# Side-chain changes in a minibinder against a Sphingomonas DUF167 protein

The target is a DUF167 domain-containing protein from Sphingomonas.

Target sequence: MNQSNNNGGLPFAADADGVTLAVRVTPRASRTEIVGVRDMTDGRLALAVRVASPPAEGKANAALIDFLADTLGIARSAINLRAGTSARLKLVRVSGDGPALAARLAALVGV

Starting binder sequence: NEEFLTPEEARERRRQLERDMRAIREFLLEMIAAGAVETARPIIEFAKAFARDLGAPEEEQESPFEYLSRILEEAQQ

A model of the two together, with the target as the first chain:
Amino acid sequence: MNQSNNNGGLPFAADADGVTLAVRVTPRASRTEIVGVRDMTDGRLALAVRVASPPAEGKANAALIDFLADTLGIARSAINLRAGTSARLKLVRVSGDGPALAARLAALVGV
Amino acid sequence: NEEFLTPEEARERRRQLERDMRAIREFLLEMIAAGAVETARPIIEFAKAFARDLGAPEEEQESPFEYLSRILEEAQQ
Repeated sequence: MNQSNNNGGLPFAADADGVTLAVRVTPRASRTEIVGVRDMTDGRLALAVRVASPPAEGKANAALIDFLADTLGIARSAINLRAGTSARLKLVRVSGDGPALAARLAALVGV
Repeated sequence: NEEFLTPEEARERRRQLERDMRAIREFLLEMIAAGAVETARPIIEFAKAFARDLGAPEEEQESPFEYLSRILEEAQQ
């Protein structure tokens, strides 16, 4: 009967070689910004990002990659969109020092 | 208010889902091969949420990924 209302977790997972994150993108924003963390199915979380881009899907993807590179202080080439190219939910792989990248992402979402 | 799709819309969503599920499966196998098991579970959960977001039938949201979940659990052994 007693139930936890909080599903502890993060919208990203680190390993030695990088971080994989789930992102929910909203295009046509006035500025590109992390809005927070949102629930996916089964209590898993996604990083909610608004992107300041035209409605073209390639533009929104480029805006997301530029934003993540700038925010994490890494090269764009370290960021690969692995799935969801035409969808709002996207699976992103960021190559690098996984624990360090995860710490930066955790600070950005206020954990 | 109903989740009916026209036959053409259903075909387009199925093709889109299949392309992305193939990409997700390939990425999952890459992570397992690299020993990045902690990354693989979020990939499976993303795949389930993604299939649901595209309106896949309930059995297509779960059963294709049970195999991958088993592979992940075995890789953690």

All structures and binding outcomes here come from computation, with no laboratory measurement behind them.

## 1. Phe50Asn

Phe50, on the binder's second helix, rests against the target's Gly84, Ala87 and Leu89. Is it correct to say that the Phe50Asn variant outperforms the starting sequence?

Prediction: Incorrect; it underperforms by a wide margin.

The model no longer places the binder on the target with confidence, so there are no new contacts to read. The phenylalanine ring covers a largely nonpolar patch, which a small, polar asparagine probably cannot fill. The starting sequence remains the parent.

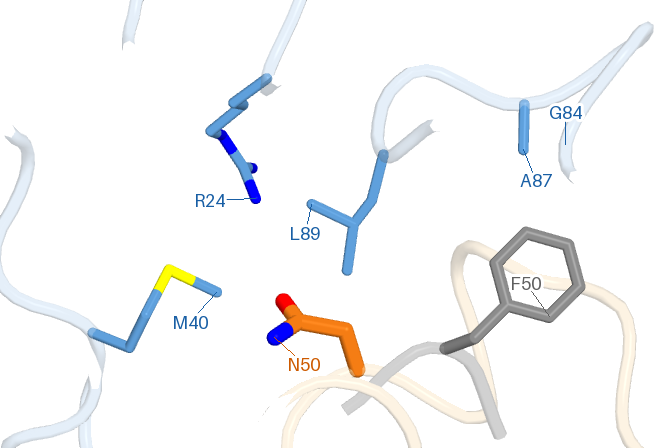
Phe50Asn with target Arg24, Met40, Gly84, Ala87 and Leu89, showing the old side chain in gray, the new one in orange and the target's residues in blue. Only one of the repeated predictions is pictured each time, with dashes for its possible hydrogen bonds; the text counts only contacts that most of the models share.

## 2. Phe27Met

On the first helix, binder Phe27 lies against the target's Thr20, Arg82, Leu91 and Arg93. Would Phe27Met tighten or loosen the grip on the target?

Prediction: Loosen it.

This variant has no reliable bound arrangement either. Methionine is hydrophobic, but it is flexible and lacks a ring. A flat aromatic face may be better suited to lying against a leucine and the long side chains of arginines. Phe27 stays.

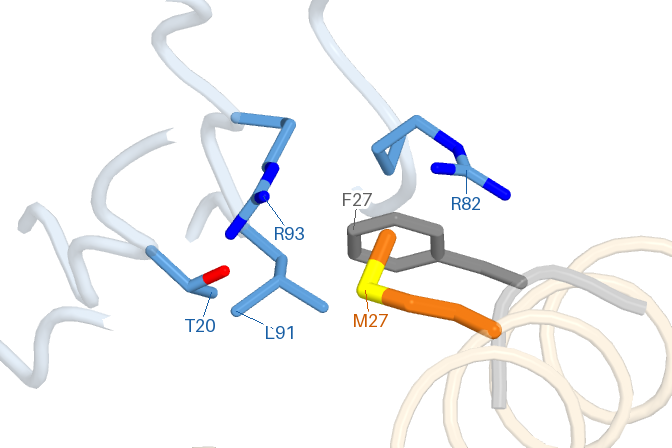
Phe27Met beside target Thr20, Arg82, Leu91 and Arg93.

## 3. Arg52Tyr

Binder Arg52, on the second helix, touches the target's Thr41. What happens to affinity when Arg52Tyr is introduced?

Prediction: Affinity holds roughly steady.

Tyrosine takes over the contact with Thr41, and elsewhere binder Glu38 comes up against target Asp15. Since a charged chain and a neutral ring do about equally well, this contact seems not to depend on charge. The parent sequence keeps Arg52.

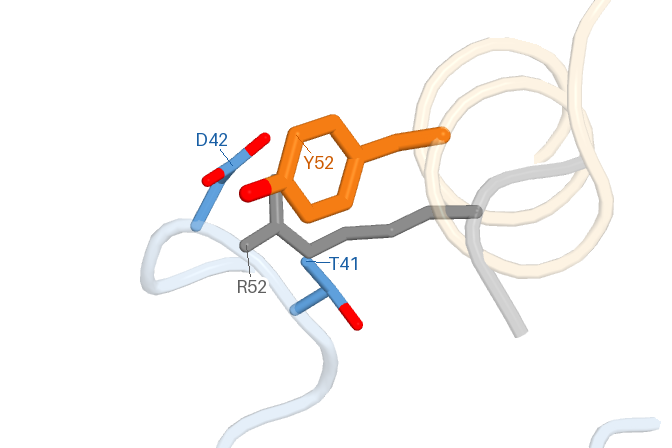
Arg52Tyr next to target Thr41 and Asp42.

## 4. Phe27Glu

This change puts a negative charge in place of the binder ring that meets target Thr20, Arg82, Leu91 and Arg93. What does Phe27Glu do to affinity?

Prediction: Lowers it sharply.

The binder's placement becomes uncertain. Glutamate might look like a natural partner for the nearby arginines, but it gives up the ring's packing and could leave a charge against the nonpolar Leu91. That would explain why it does even worse than methionine, and the change is dropped.

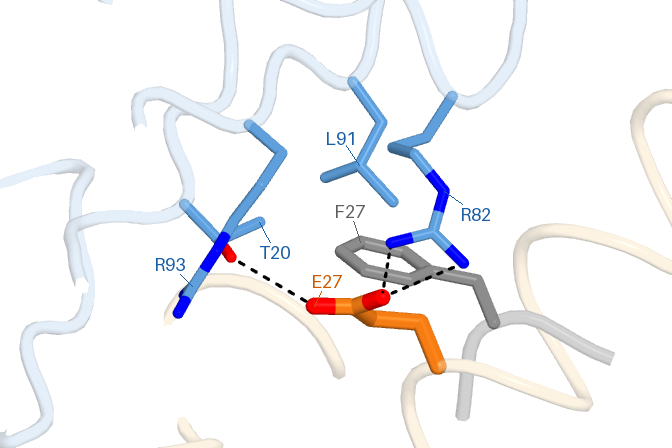
Phe27Glu among target Thr20, Arg82, Leu91 and Arg93.

## 5. Glu30Asn

Glu30, on the binder's first helix, forms a salt bridge with target Arg82. Does the Glu30Asn variant outperform the parent sequence?

Prediction: No; it falls far behind.

No dependable model of the complex emerges. Asparagine is neutral and shorter than glutamate, so it cannot make the salt bridge, and it is also less comfortable in a helix. Either could contribute to the loss. Glu30 is retained.

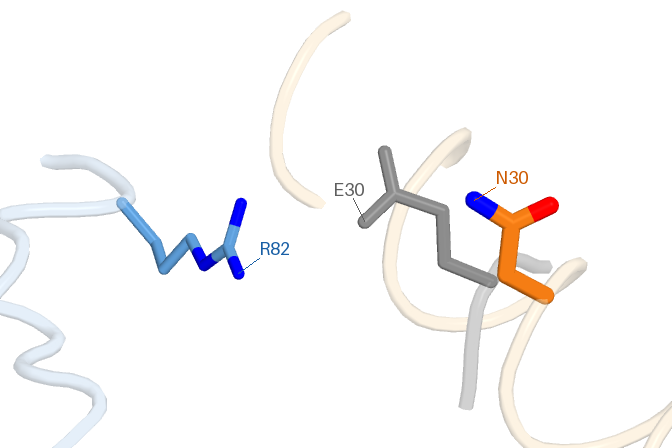
Glu30Asn and target Arg82.

## 6. Ala36His

Ala36 sits in the loop between the binder's first two helices, touching target Asp15. Would Ala36His tighten or loosen the grip?

Prediction: Tighten it.

Histidine keeps the contact with Asp15 and extends to target Asp17, with which it forms a hydrogen bond. The gain probably comes from its longer reach and from a ring nitrogen that can donate a hydrogen bond to this acidic patch, something alanine's methyl group cannot do. Ala36His becomes part of the parent sequence.

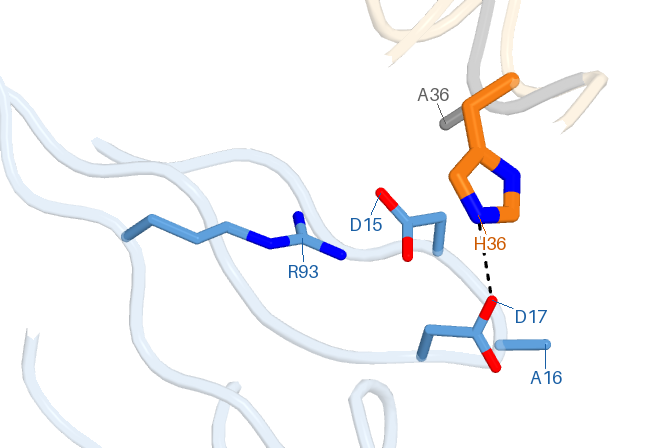
Ala36His with target Asp15, Ala16, Asp17 and Arg93.

## 7. Glu30Phe

Here an aromatic ring replaces the binder glutamate that pairs with target Arg82. What happens to affinity with Glu30Phe?

Prediction: Affinity falls.

Phe30 makes no lasting contact with the target. Aromatic rings can stack on arginine, but this one does not settle there. Asparagine and phenylalanine have little in common beyond lacking a negative charge, which points to the missing salt bridge as the shared cause. The parent sequence keeps its glutamate.

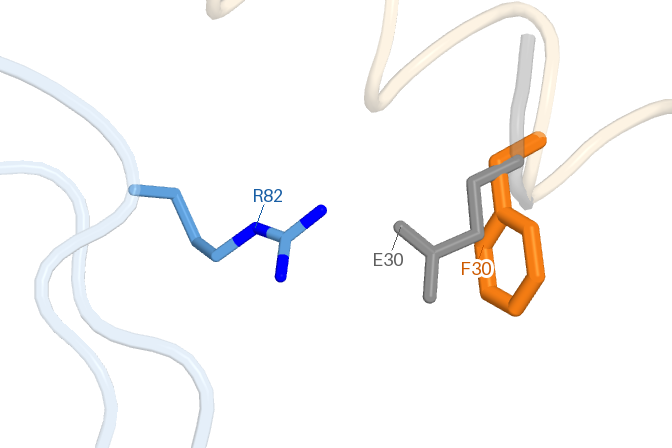
Glu30Phe alongside target Arg82.

## 8. Gln16His

Binder Gln16, on the first helix, touches Ser86 in a target loop. What does Gln16His do to affinity?

Prediction: Leaves it essentially unchanged.

Histidine rests against the same serine and finds no further partner. Both side chains are polar and similar in size, so they likely serve equally well in this simple contact. The change is not carried forward.

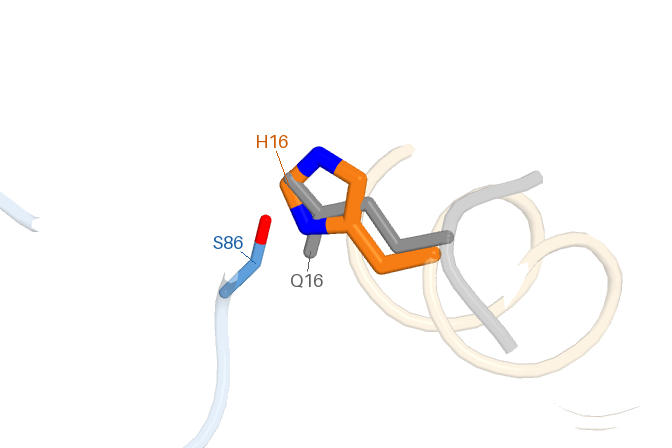
Gln16His near target Ser86.

## 9. Phe27Met with His36 in place

The parent sequence now carries His36, and its Phe27 still meets target Thr20, Arg82, Leu91 and Arg93. Is it correct to say that Phe27Met outperforms this parent?

Prediction: Incorrect; it underperforms.

This time the contacts can be read, and methionine touches the same target residues as phenylalanine. Binder Ile43 also reaches target Thr20, and binder Ala49 reaches target Arg44. The list of contacts alone does not explain the decline, though a flexible chain may fit those neighbors less snugly than a rigid ring. Phe27 stays again.

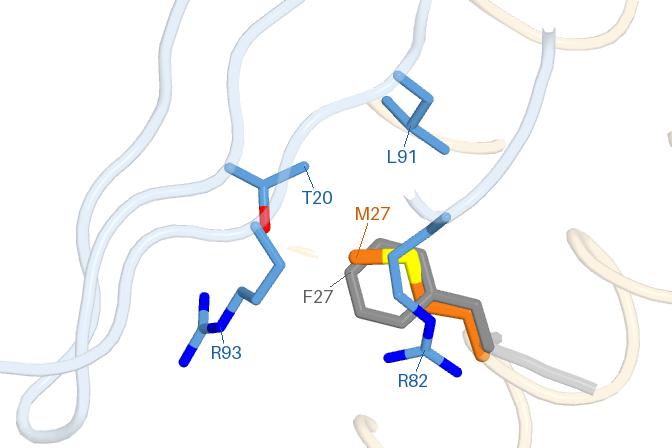
Phe27Met in the His36 background, with target Thr20, Arg82, Leu91 and Arg93.

## 10. Pro42Phe

Pro42, early in the binder's second helix, only grazes target Ala13. Would Pro42Phe tighten or loosen the grip?

Prediction: Tighten it.

The new ring spreads across the target's Pro11, Phe12, Ala13, Thr20, Leu21 and Ala22, while neighboring binder Ile43 gains a contact with target Leu91. Phenylalanine appears to bury a mostly nonpolar surface that the compact proline leaves uncovered. Pro42Phe joins Ala36His in the parent sequence.

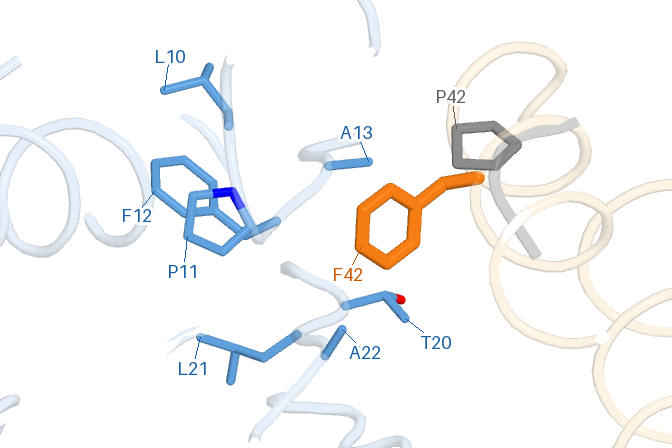
Pro42Phe with target Leu10, Pro11, Phe12, Ala13, Thr20, Leu21 and Ala22.

## 11. Ile43Val

Binder Ile43, on the second helix, now sits against target Leu91. What happens to affinity when Ile43Val trims it by one carbon?

Prediction: Affinity stays about where it is.

Valine makes only light contact with target Thr20 and Leu91. It keeps the branched, hydrophobic character of isoleucine, and the extra carbon seems to contribute little. With no clear gain, Ile43 remains.

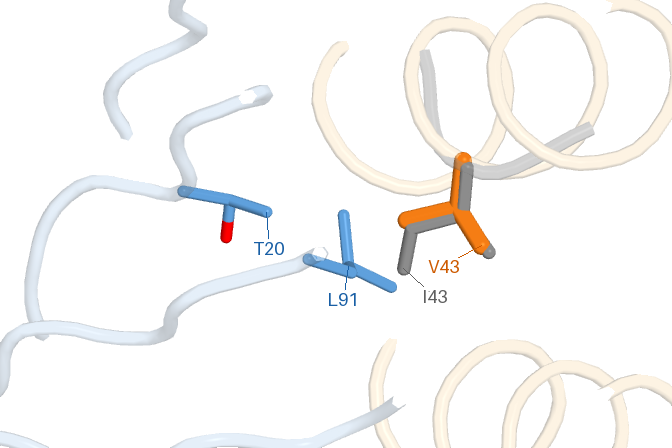
Ile43Val beside target Thr20 and Leu91.

## 12. Asp20Ser

On the binder's first helix, Asp20 forms a hydrogen bond with the backbone of target Gly84. What does Asp20Ser do to affinity?

Prediction: Leaves it much the same.

Serine loses that bond and just brushes target Ala83. A hydrogen bond can be worth little overall when water can satisfy the same groups, which may be the case here. The parent sequence keeps Asp20.

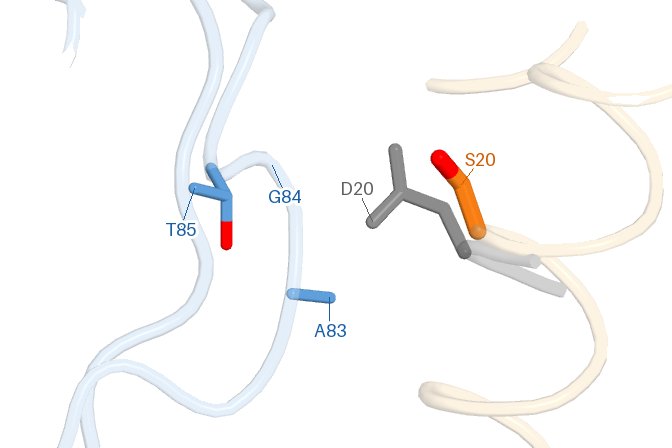
Asp20Ser with target Ala83, Gly84 and Thr85.

## 13. Glu45Arg

Binder Glu45, on the second helix, lies against target Arg44 and forms a salt bridge with it. Does the charge-reversed Glu45Arg variant outperform the parent sequence?

Prediction: No; performance is on par.

Arg45 still packs against Arg44, although this brings positive charges close together. The contacts do not show why that costs so little; surrounding water may screen the charges. Unlike the salt bridge at binder position 30, this one looks dispensable. The change is not adopted.

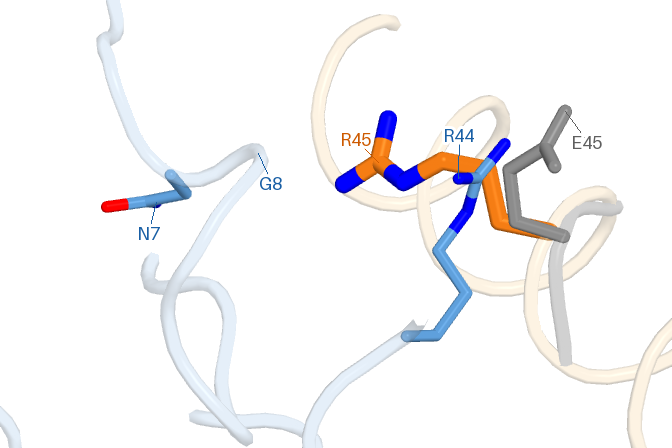
Glu45Arg with target Asn7, Gly8 and Arg44.

## 14. Phe27Tyr

This change adds a hydroxyl group to the binder ring that rests on target Thr20, Arg82, Leu91 and Arg93. Would Phe27Tyr tighten or loosen the grip?

Prediction: Neither, likely.

Tyrosine preserves the ring's contacts and adds a hydrogen bond to Thr20, while binder Met31 loses touch with target Arg93. The gain and loss may cancel. Of the replacements tried here, only the aromatic one keeps pace with phenylalanine, suggesting that the ring is what matters. Phe27 is retained.

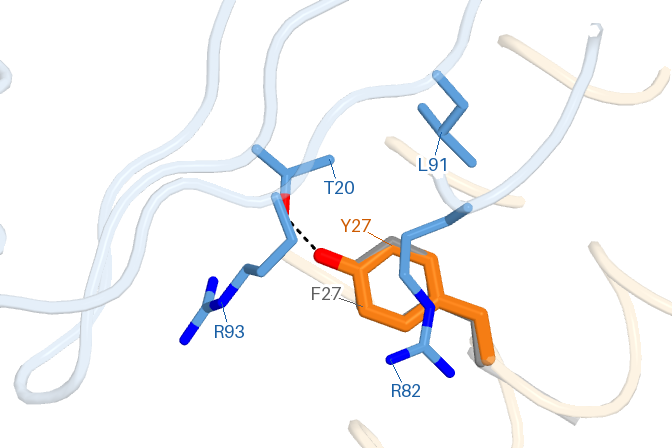
Phe27Tyr among target Thr20, Arg82, Leu91 and Arg93.

## 15. Lys48Tyr

Lys48, on the binder's second helix, has no consistent contact with the target. What happens to affinity when Lys48Tyr is introduced?

Prediction: Affinity rises.

Tyrosine settles against target Arg44. Elsewhere, binder Asp53 gains a contact with target Leu89, and binder Glu45 loses its salt bridge to Arg44. An aromatic ring is a good partner for arginine's flat, positively charged end, which lysine would tend to repel, and that probably accounts for the improvement. Lys48Tyr enters the parent sequence.

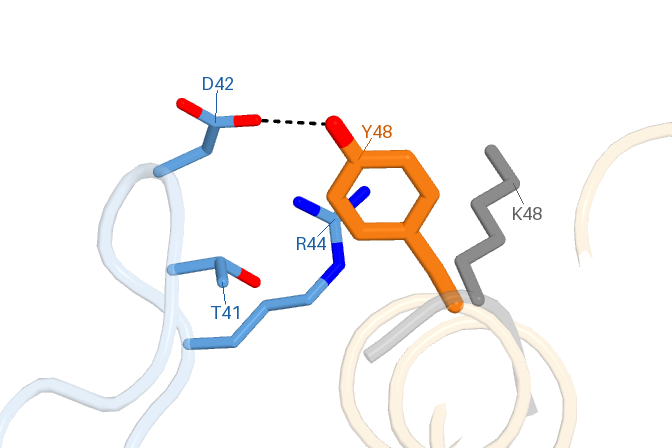
Lys48Tyr with target Thr41, Asp42 and Arg44.

## 16. Phe42Asn

Binder Phe42 covers the target's Pro11, Phe12, Ala13, Thr20, Leu21 and Ala22. What does Phe42Asn do to affinity?

Prediction: Lowers it.

Asparagine holds on to Ala13 alone, and the binder shifts on the target. Like the original proline, it seems too small to cover this patch, and its polar amide is a poor match for the surface. Phe42 stays.

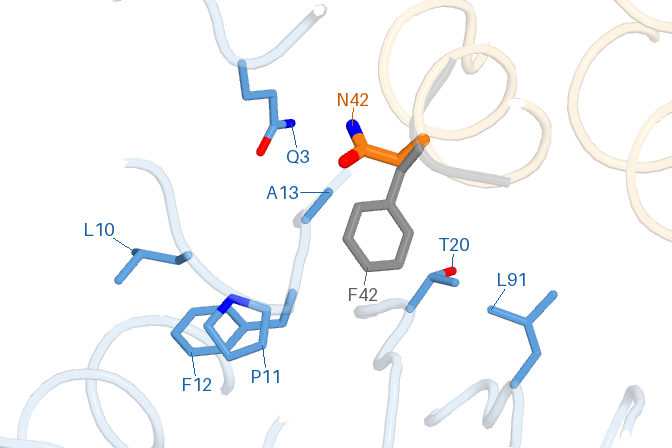
Phe42Asn with target Gln3, Leu10, Pro11, Phe12, Ala13, Thr20 and Leu91.

## What this target wants from a binder

The best design combines Ala36His, Pro42Phe and Lys48Tyr. It is predicted to bind far better than the starting sequence, and its interface is modelled with confidence.

Final binder sequence: NEEFLTPEEARERRRQLERDMRAIREFLLEMIAAGHVETARFIIEFAYAFARDLGAPEEEQESPFEYLSRILEEAQQ

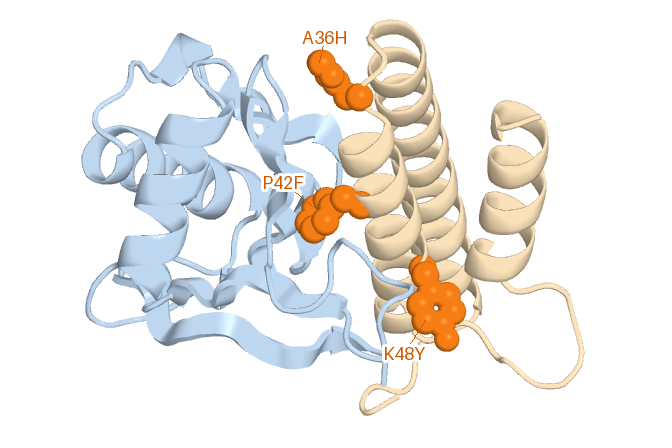
The final complex, with the target in pale blue, the binder in pale orange and the side chains that differ from the start as orange spheres.

The predictions favor aromatic side chains on the target's strands and adjoining loops. Binder position 27 does best with phenylalanine or tyrosine against target Thr20, Arg82, Leu91 and Arg93. Phenylalanine suits position 42, over the patch around target Ala13 and Ala22, and position 50, against target Gly84, Ala87 and Leu89. Binder Phe46 also covers target Ala22, Leu89, Lys90 and Leu91, though no variant tests its importance.

Against the target's charged residues, the predictions favor binder Glu30 paired with Arg82, His36 hydrogen bonding to Asp15 and Asp17, and Tyr48 resting on Arg44. The final model also shows binder Thr39 hydrogen bonding to target Asp15 and binder Asp53 forming a salt bridge with target Arg88, both untested. Binder positions 16, 20, 43, 45 and 52 each tolerate the one alternative tried.

The changes predicted to weaken binding, and so the ones to avoid, are asparagine at binder position 42 or 50, a nonaromatic methionine or glutamate at 27, and loss of the negative charge at 30.